Researcher: The target is dTDP-4-dehydrorhamnose 3,5-epimerase from Micrococcales.

Target sequence: MLPIMEIIETSIAGLIMFRPTPHRDERGYFARSLDVNYLRQAGIDPAGFVQENQSRSYQGVIRGLHGRSGGGEAKLVRCAHGAVLDIAIDARPGSPTFGKMETFLLDDQVCTQVYIPRGFLHGYQALTSVTDFIYRIDDFYGPDEDVTVNYLDPDLAVPWPAPITVVSERDRAAGSWADYSASLTL

Starting minibinder: GKEFVDYILLYKDKEIHRIRIYVGDPDYLLGFFADHLKKRIEALKLKENIIIKVEAYGYKLSKEAIKNAFKELGAKVKVEIIEKEKR

Modeller: Every structure and outcome here comes from computation, with nothing measured.

Researcher: Take G to W at position 1, K to Y at position 2 and H to L at position 36. Is the predicted binder stronger or weaker?

Modeller: Much weaker. In the starting binder, loop residue G1 only grazes the target, K2 lies against target I8, E9 and T10 with hydrogen bonds to their stretch of backbone, and H36 in the first helix rests on target P159. The variant has no reliable placement, and no single change can be blamed.

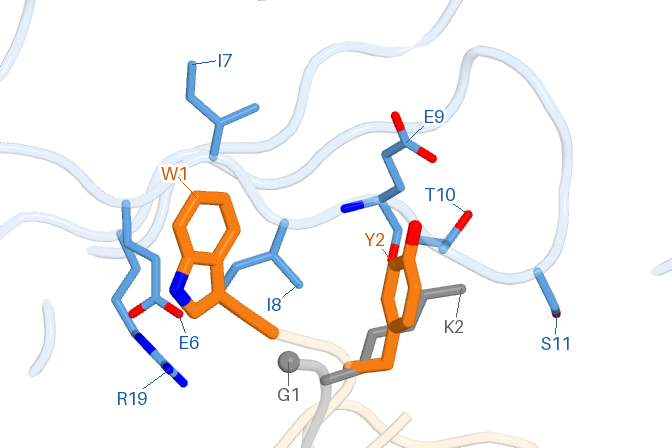
G to W at position 1 and K to Y at position 2, overlaid on the earlier pose near target I8, E9 and T10, with old side chains gray, new ones orange and target residues blue. In every panel, a dashed line is a polar contact in that particular model; the description keeps to bonds found in a majority of the models.

Researcher: Does H to Y at position 36 alone give the target a stronger partner?

Modeller: No, a far weaker one is predicted. Histidine sits against P159 in a target loop, whereas the tyrosine design finds no convincing binding arrangement. The larger ring may not fit the interface as it stands.

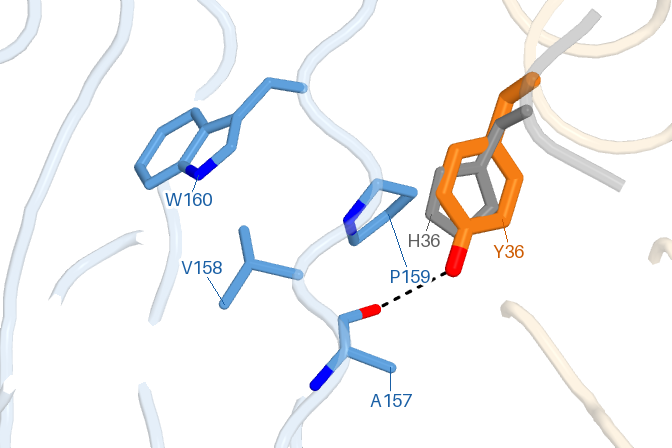
H to Y at position 36, near target P159 and W160.

Researcher: Can H to F at position 36 be regarded as beneficial?

Modeller: No, it is predicted to be highly detrimental. Histidine's contact with target P159 again gives way to an uncertain pose. Phenylalanine has no hydroxyl, so that group alone is unlikely to explain tyrosine's result. We keep the starting design.

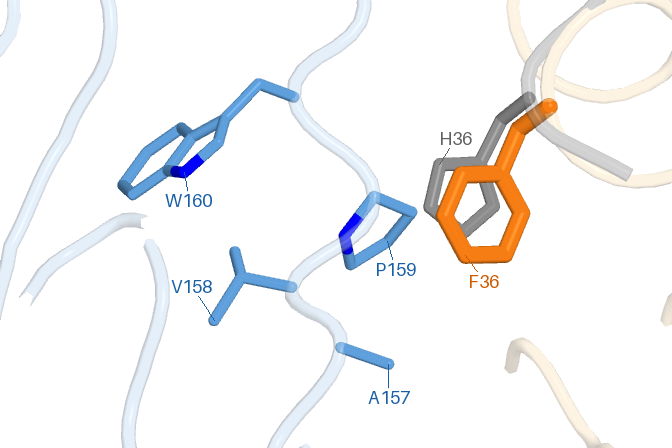
H to F at position 36, near target P159 and W160.

Researcher: Claim: G to I at position 1, E to D at position 3 and Y to N at position 22 together leave predicted binding about equal. True or false?

Modeller: True. Binder I1 makes no lasting contact, and D3, still acidic, keeps the salt bridge to target R19. On the binder's second strand, N22 retains packing on target M17 and F104 and hydrogen bonds with E102 and T103, but loses tyrosine's reach to T10 and the backbone pairing with L105. Binder H36 gains contact with target A157, perhaps compensating. These changes are not kept.

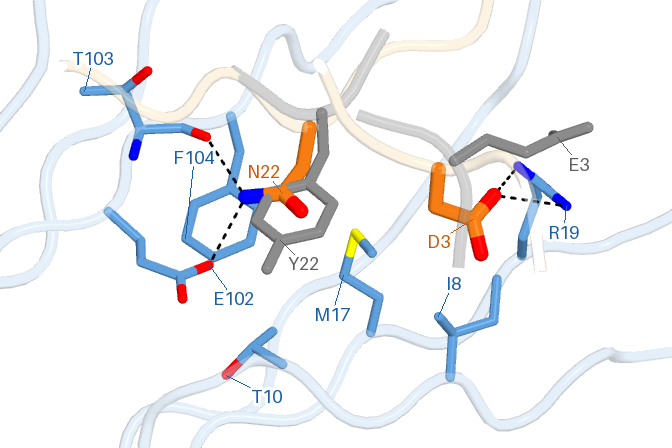
Y to N at position 22 and E to D at position 3, near target M17, R19, E102 and F104.

Researcher: Should I to S at position 21, R to F at position 40 and R to H at position 87 go into affinity maturation?

Modeller: No, together they severely undermine predicted binding. Binder I21 packs against target strand residues T103, F104 and L105, R40 hydrogen-bonds to the backbone of target P154, and R87 has no stable contact. The variant cannot be placed confidently. Losing nonpolar packing or that hydrogen bond could each contribute.

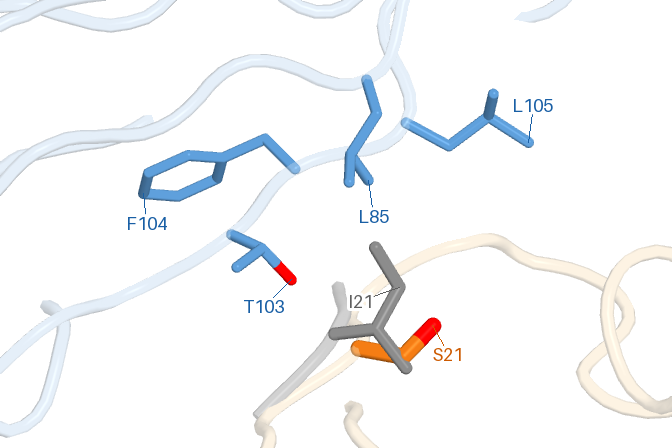
I to S at position 21, overlaid on the earlier pose near target T103, F104 and L105.

Researcher: Sort H to Q at position 17 into stronger binder, weaker binder or no change.

Modeller: Stronger binder, by prediction. On the binder's second strand, histidine simply leans on target A157, while glutamine hydrogen-bonds to its backbone. A flexible amide probably suits that polar group better. This becomes the best design so far.

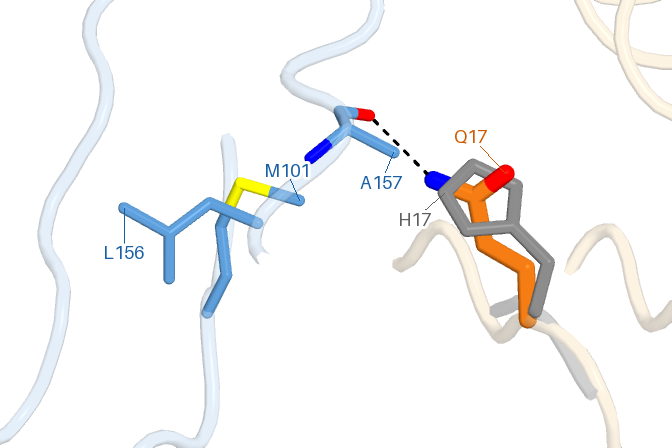
H to Q at position 17, near target A157.

Researcher: With Q17 in place, would you call H to Y at position 36 stronger or weaker?

Modeller: Weaker in the prediction. Histidine still rests on target P159, and the tyrosine design has no dependable pose. Q17 is apparently not enough to accommodate the larger ring.

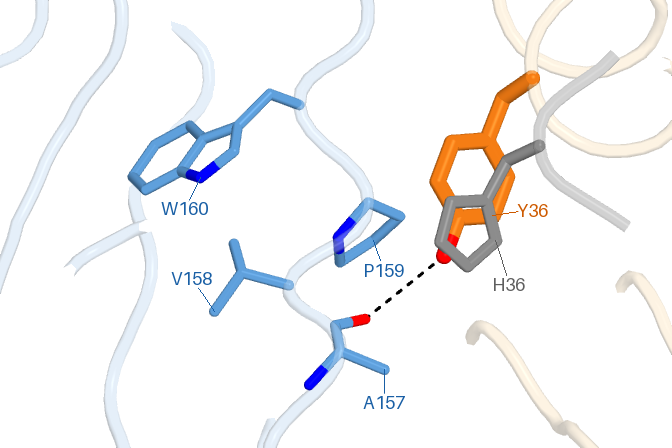
H to Y at position 36, beside target A157, P159 and W160.

Researcher: Could you check whether K to R at position 39 makes a stronger partner than the best design so far?

Modeller: It makes a weaker one, as modelled. K39, in the binder's first helix, has no persistent target contact, yet arginine leaves the pose uncertain. The charge is unchanged, and the contacts offer no explanation.

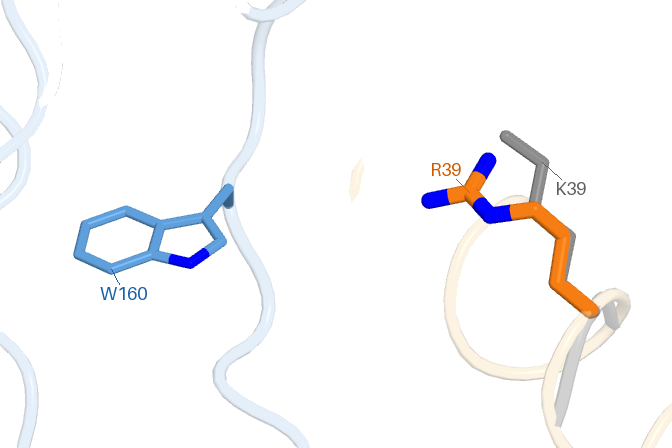
K to R at position 39, overlaid on the earlier pose near target W160.

Researcher: Are E to P at position 3, Y to F at position 22 and L to F at position 29 beneficial together?

Modeller: No, they are expected to be very detrimental. Proline cannot form binder E3's salt bridge with target R19, and phenylalanine lacks the hydroxyl with which Y22 can hydrogen-bond to target E102. Helix residue L29, which only brushes target L85 and P161, also grows bulkier. No trustworthy pose emerges, and these possible causes cannot be separated.

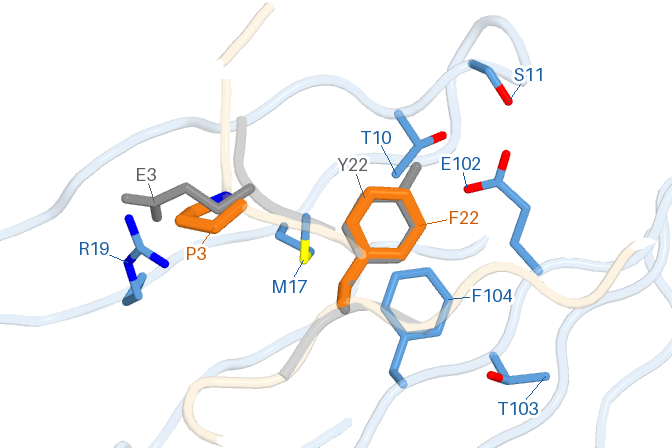
Y to F at position 22 and E to P at position 3, overlaid on the earlier pose near target R19, E102 and F104.

Researcher: Claim: F to Y at position 32 binds about as well as the best design so far. True or false?

Modeller: True, according to the prediction. Either ring packs from the binder's first helix onto target P161. Aromatic faces suit proline rings, and the hydroxyl adds no evident contact. F32 stays.

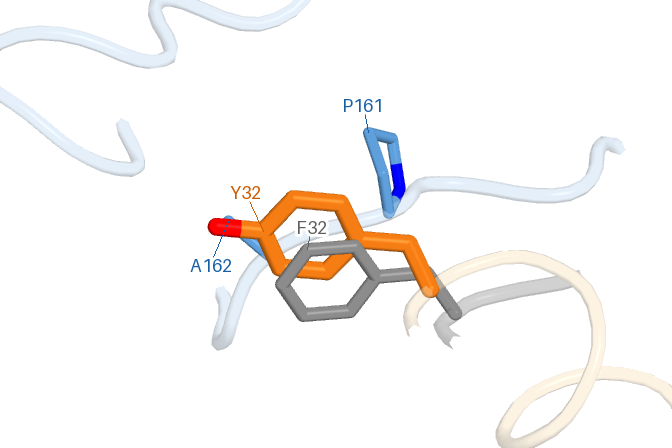
F to Y at position 32, near target P161 and A162.

Researcher: Should we carry forward E to I at position 3, L to V at position 29 and F to L at position 32?

Modeller: No, they seem to undermine computed binding. The binder loses the charge that pairs with target R19, shortens a side chain near L85 and gives up the aromatic ring on P161. Any of these might contribute, and the variant's placement is too uncertain to show new contacts.

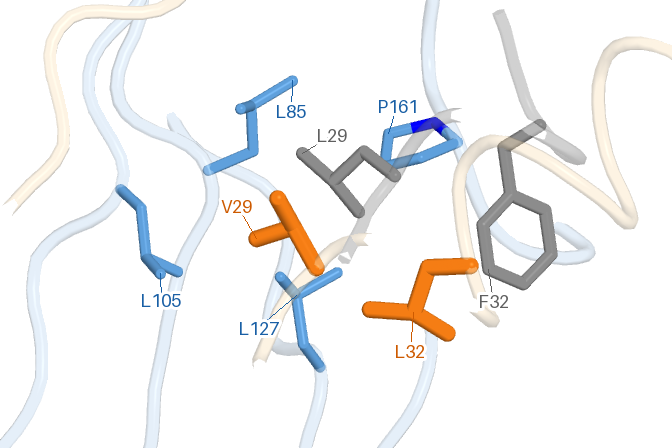
L to V at position 29 and F to L at position 32, near target L85 and P161.

Researcher: Which bin takes F to L at position 33: stronger, weaker or no change?

Modeller: Weaker, by a large predicted margin. Binder F33 reaches from the first helix to both L85 on a target strand and P159 in the loop. With leucine there is no credible pose. Being nonpolar seems insufficient here, so the ring's size or flatness probably matters.

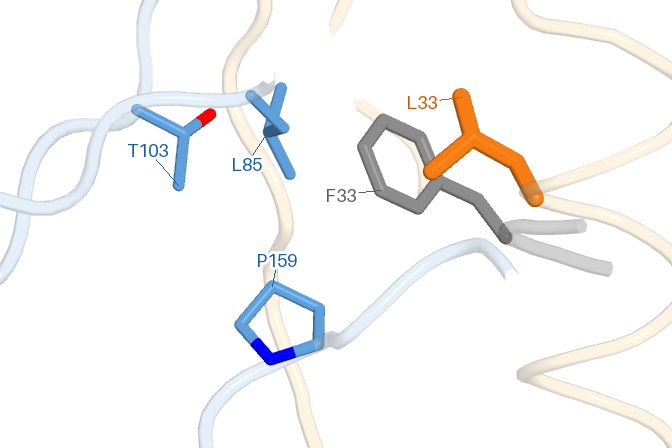
F to L at position 33, near target L85 and P159.

Researcher: Would R to K at position 20 make a stronger or weaker binder?

Modeller: Weaker, as computed. On the binder's second strand, both residues hydrogen-bond to target S11, pack on E102 and pair with the T103 backbone. These matching contacts do not explain the drop. R20 stays.

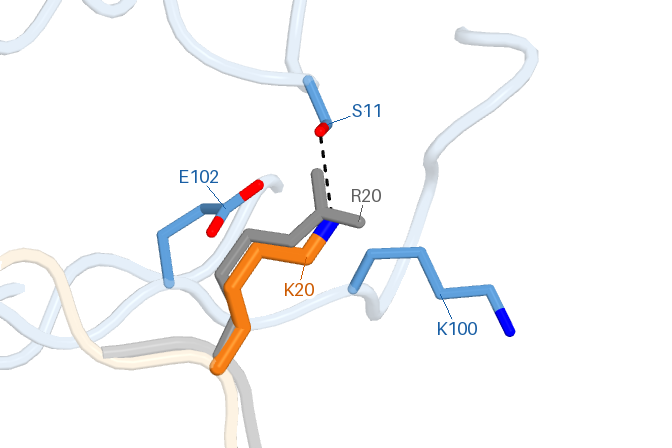
R to K at position 20, near target S11 and E102.

Researcher: Do I to V at position 21, Y to F at position 28 and K to R at position 39 give the target a stronger partner?

Modeller: Yes, a far stronger one is predicted. The smaller V21 keeps only target F104 among isoleucine's contacts. In the binder's helix, F28 adds target A83 to L105, a nonpolar patch suited to a ring without a hydroxyl. R39 now hydrogen-bonds to the target's P161 backbone and packs on P163.

Elsewhere, binder F32 gains target L127 and A162, and F33 gains P161, while Q17 loses its hydrogen bond and R20 loses its E102 packing and backbone pairing with T103. This suggests the helix settles differently against the target. R39 alone was unfavorable, so credit goes to the combination, which becomes the best design so far.

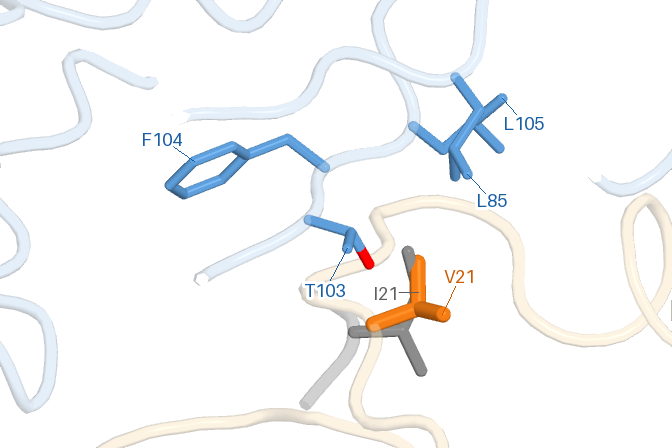
I to V at position 21, near target T103, F104 and L105.

Researcher: On that background, can H to Y at position 36 be regarded as beneficial?

Modeller: Yes, it is predicted to be beneficial. Histidine here touches target P159 and hydrogen-bonds to the W160 backbone. Tyrosine trades that bond for broader packing across P159, W160 and P161. The same change hurt earlier designs, so the preceding changes may have positioned the helix to accept it. We keep it.

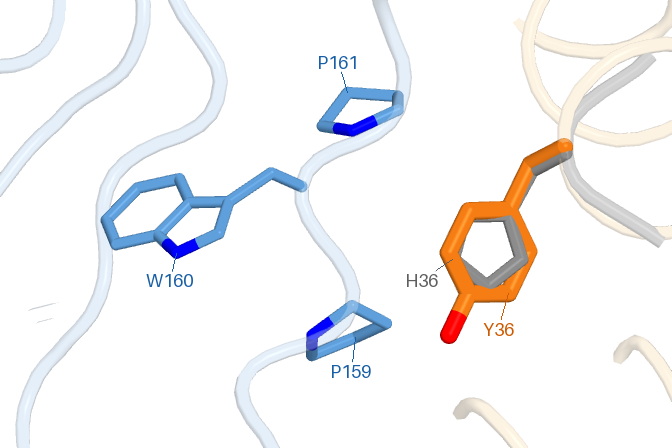
H to Y at position 36, beside target P159, W160 and P161.

Researcher: Which design is best overall?

Modeller: That last one, with binder Q17, V21, F28, Y36 and R39. It has a confidently modelled interface and is predicted to bind far better than the start.

Final sequence: GKEFVDYILLYKDKEIQRIRVYVGDPDFLLGFFADYLKRRIEALKLKENIIIKVEAYGYKLSKEAIKNAFKELGAKVKVEIIEKEKR

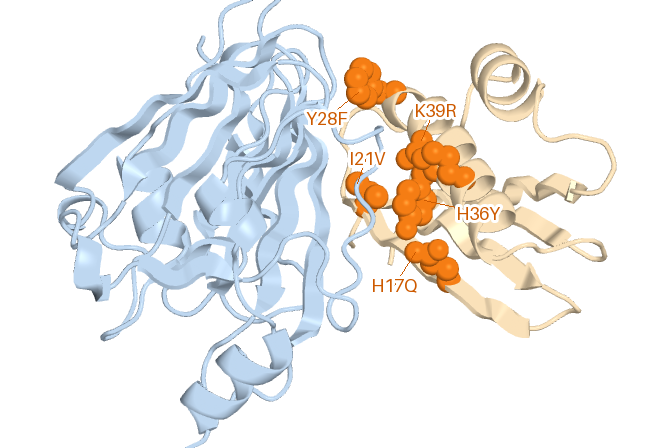
The final complex, with the target pale blue, the binder pale orange and side chains that differ from the start as orange spheres.

Researcher: What does this target want from a binder?

Modeller: The predictions favor a strand paired with the backbone of target T103 and L105. Along it, they favor arginine at binder position 20, a compact nonpolar residue at 21 against F104, and a hydrogen-bonding side chain at 22 for E102. An acid at position 3 meets target R19, and K2 holds T10. Glutamine helped at 17, although its hydrogen bond does not persist.

They also favor an aromatic helix face: binder F28 on target A83 and L105, with F32, F33 and Y36 along the proline-rich loop and R39 reaching its backbone. Avoid leucine at 33 and lysine at 20, and be wary of removing the acid at 3, though that was never tried alone. Avoid adding Y36 or R39 in isolation: R39 is favored only alongside V21 and F28, and Y36 only once all three are present.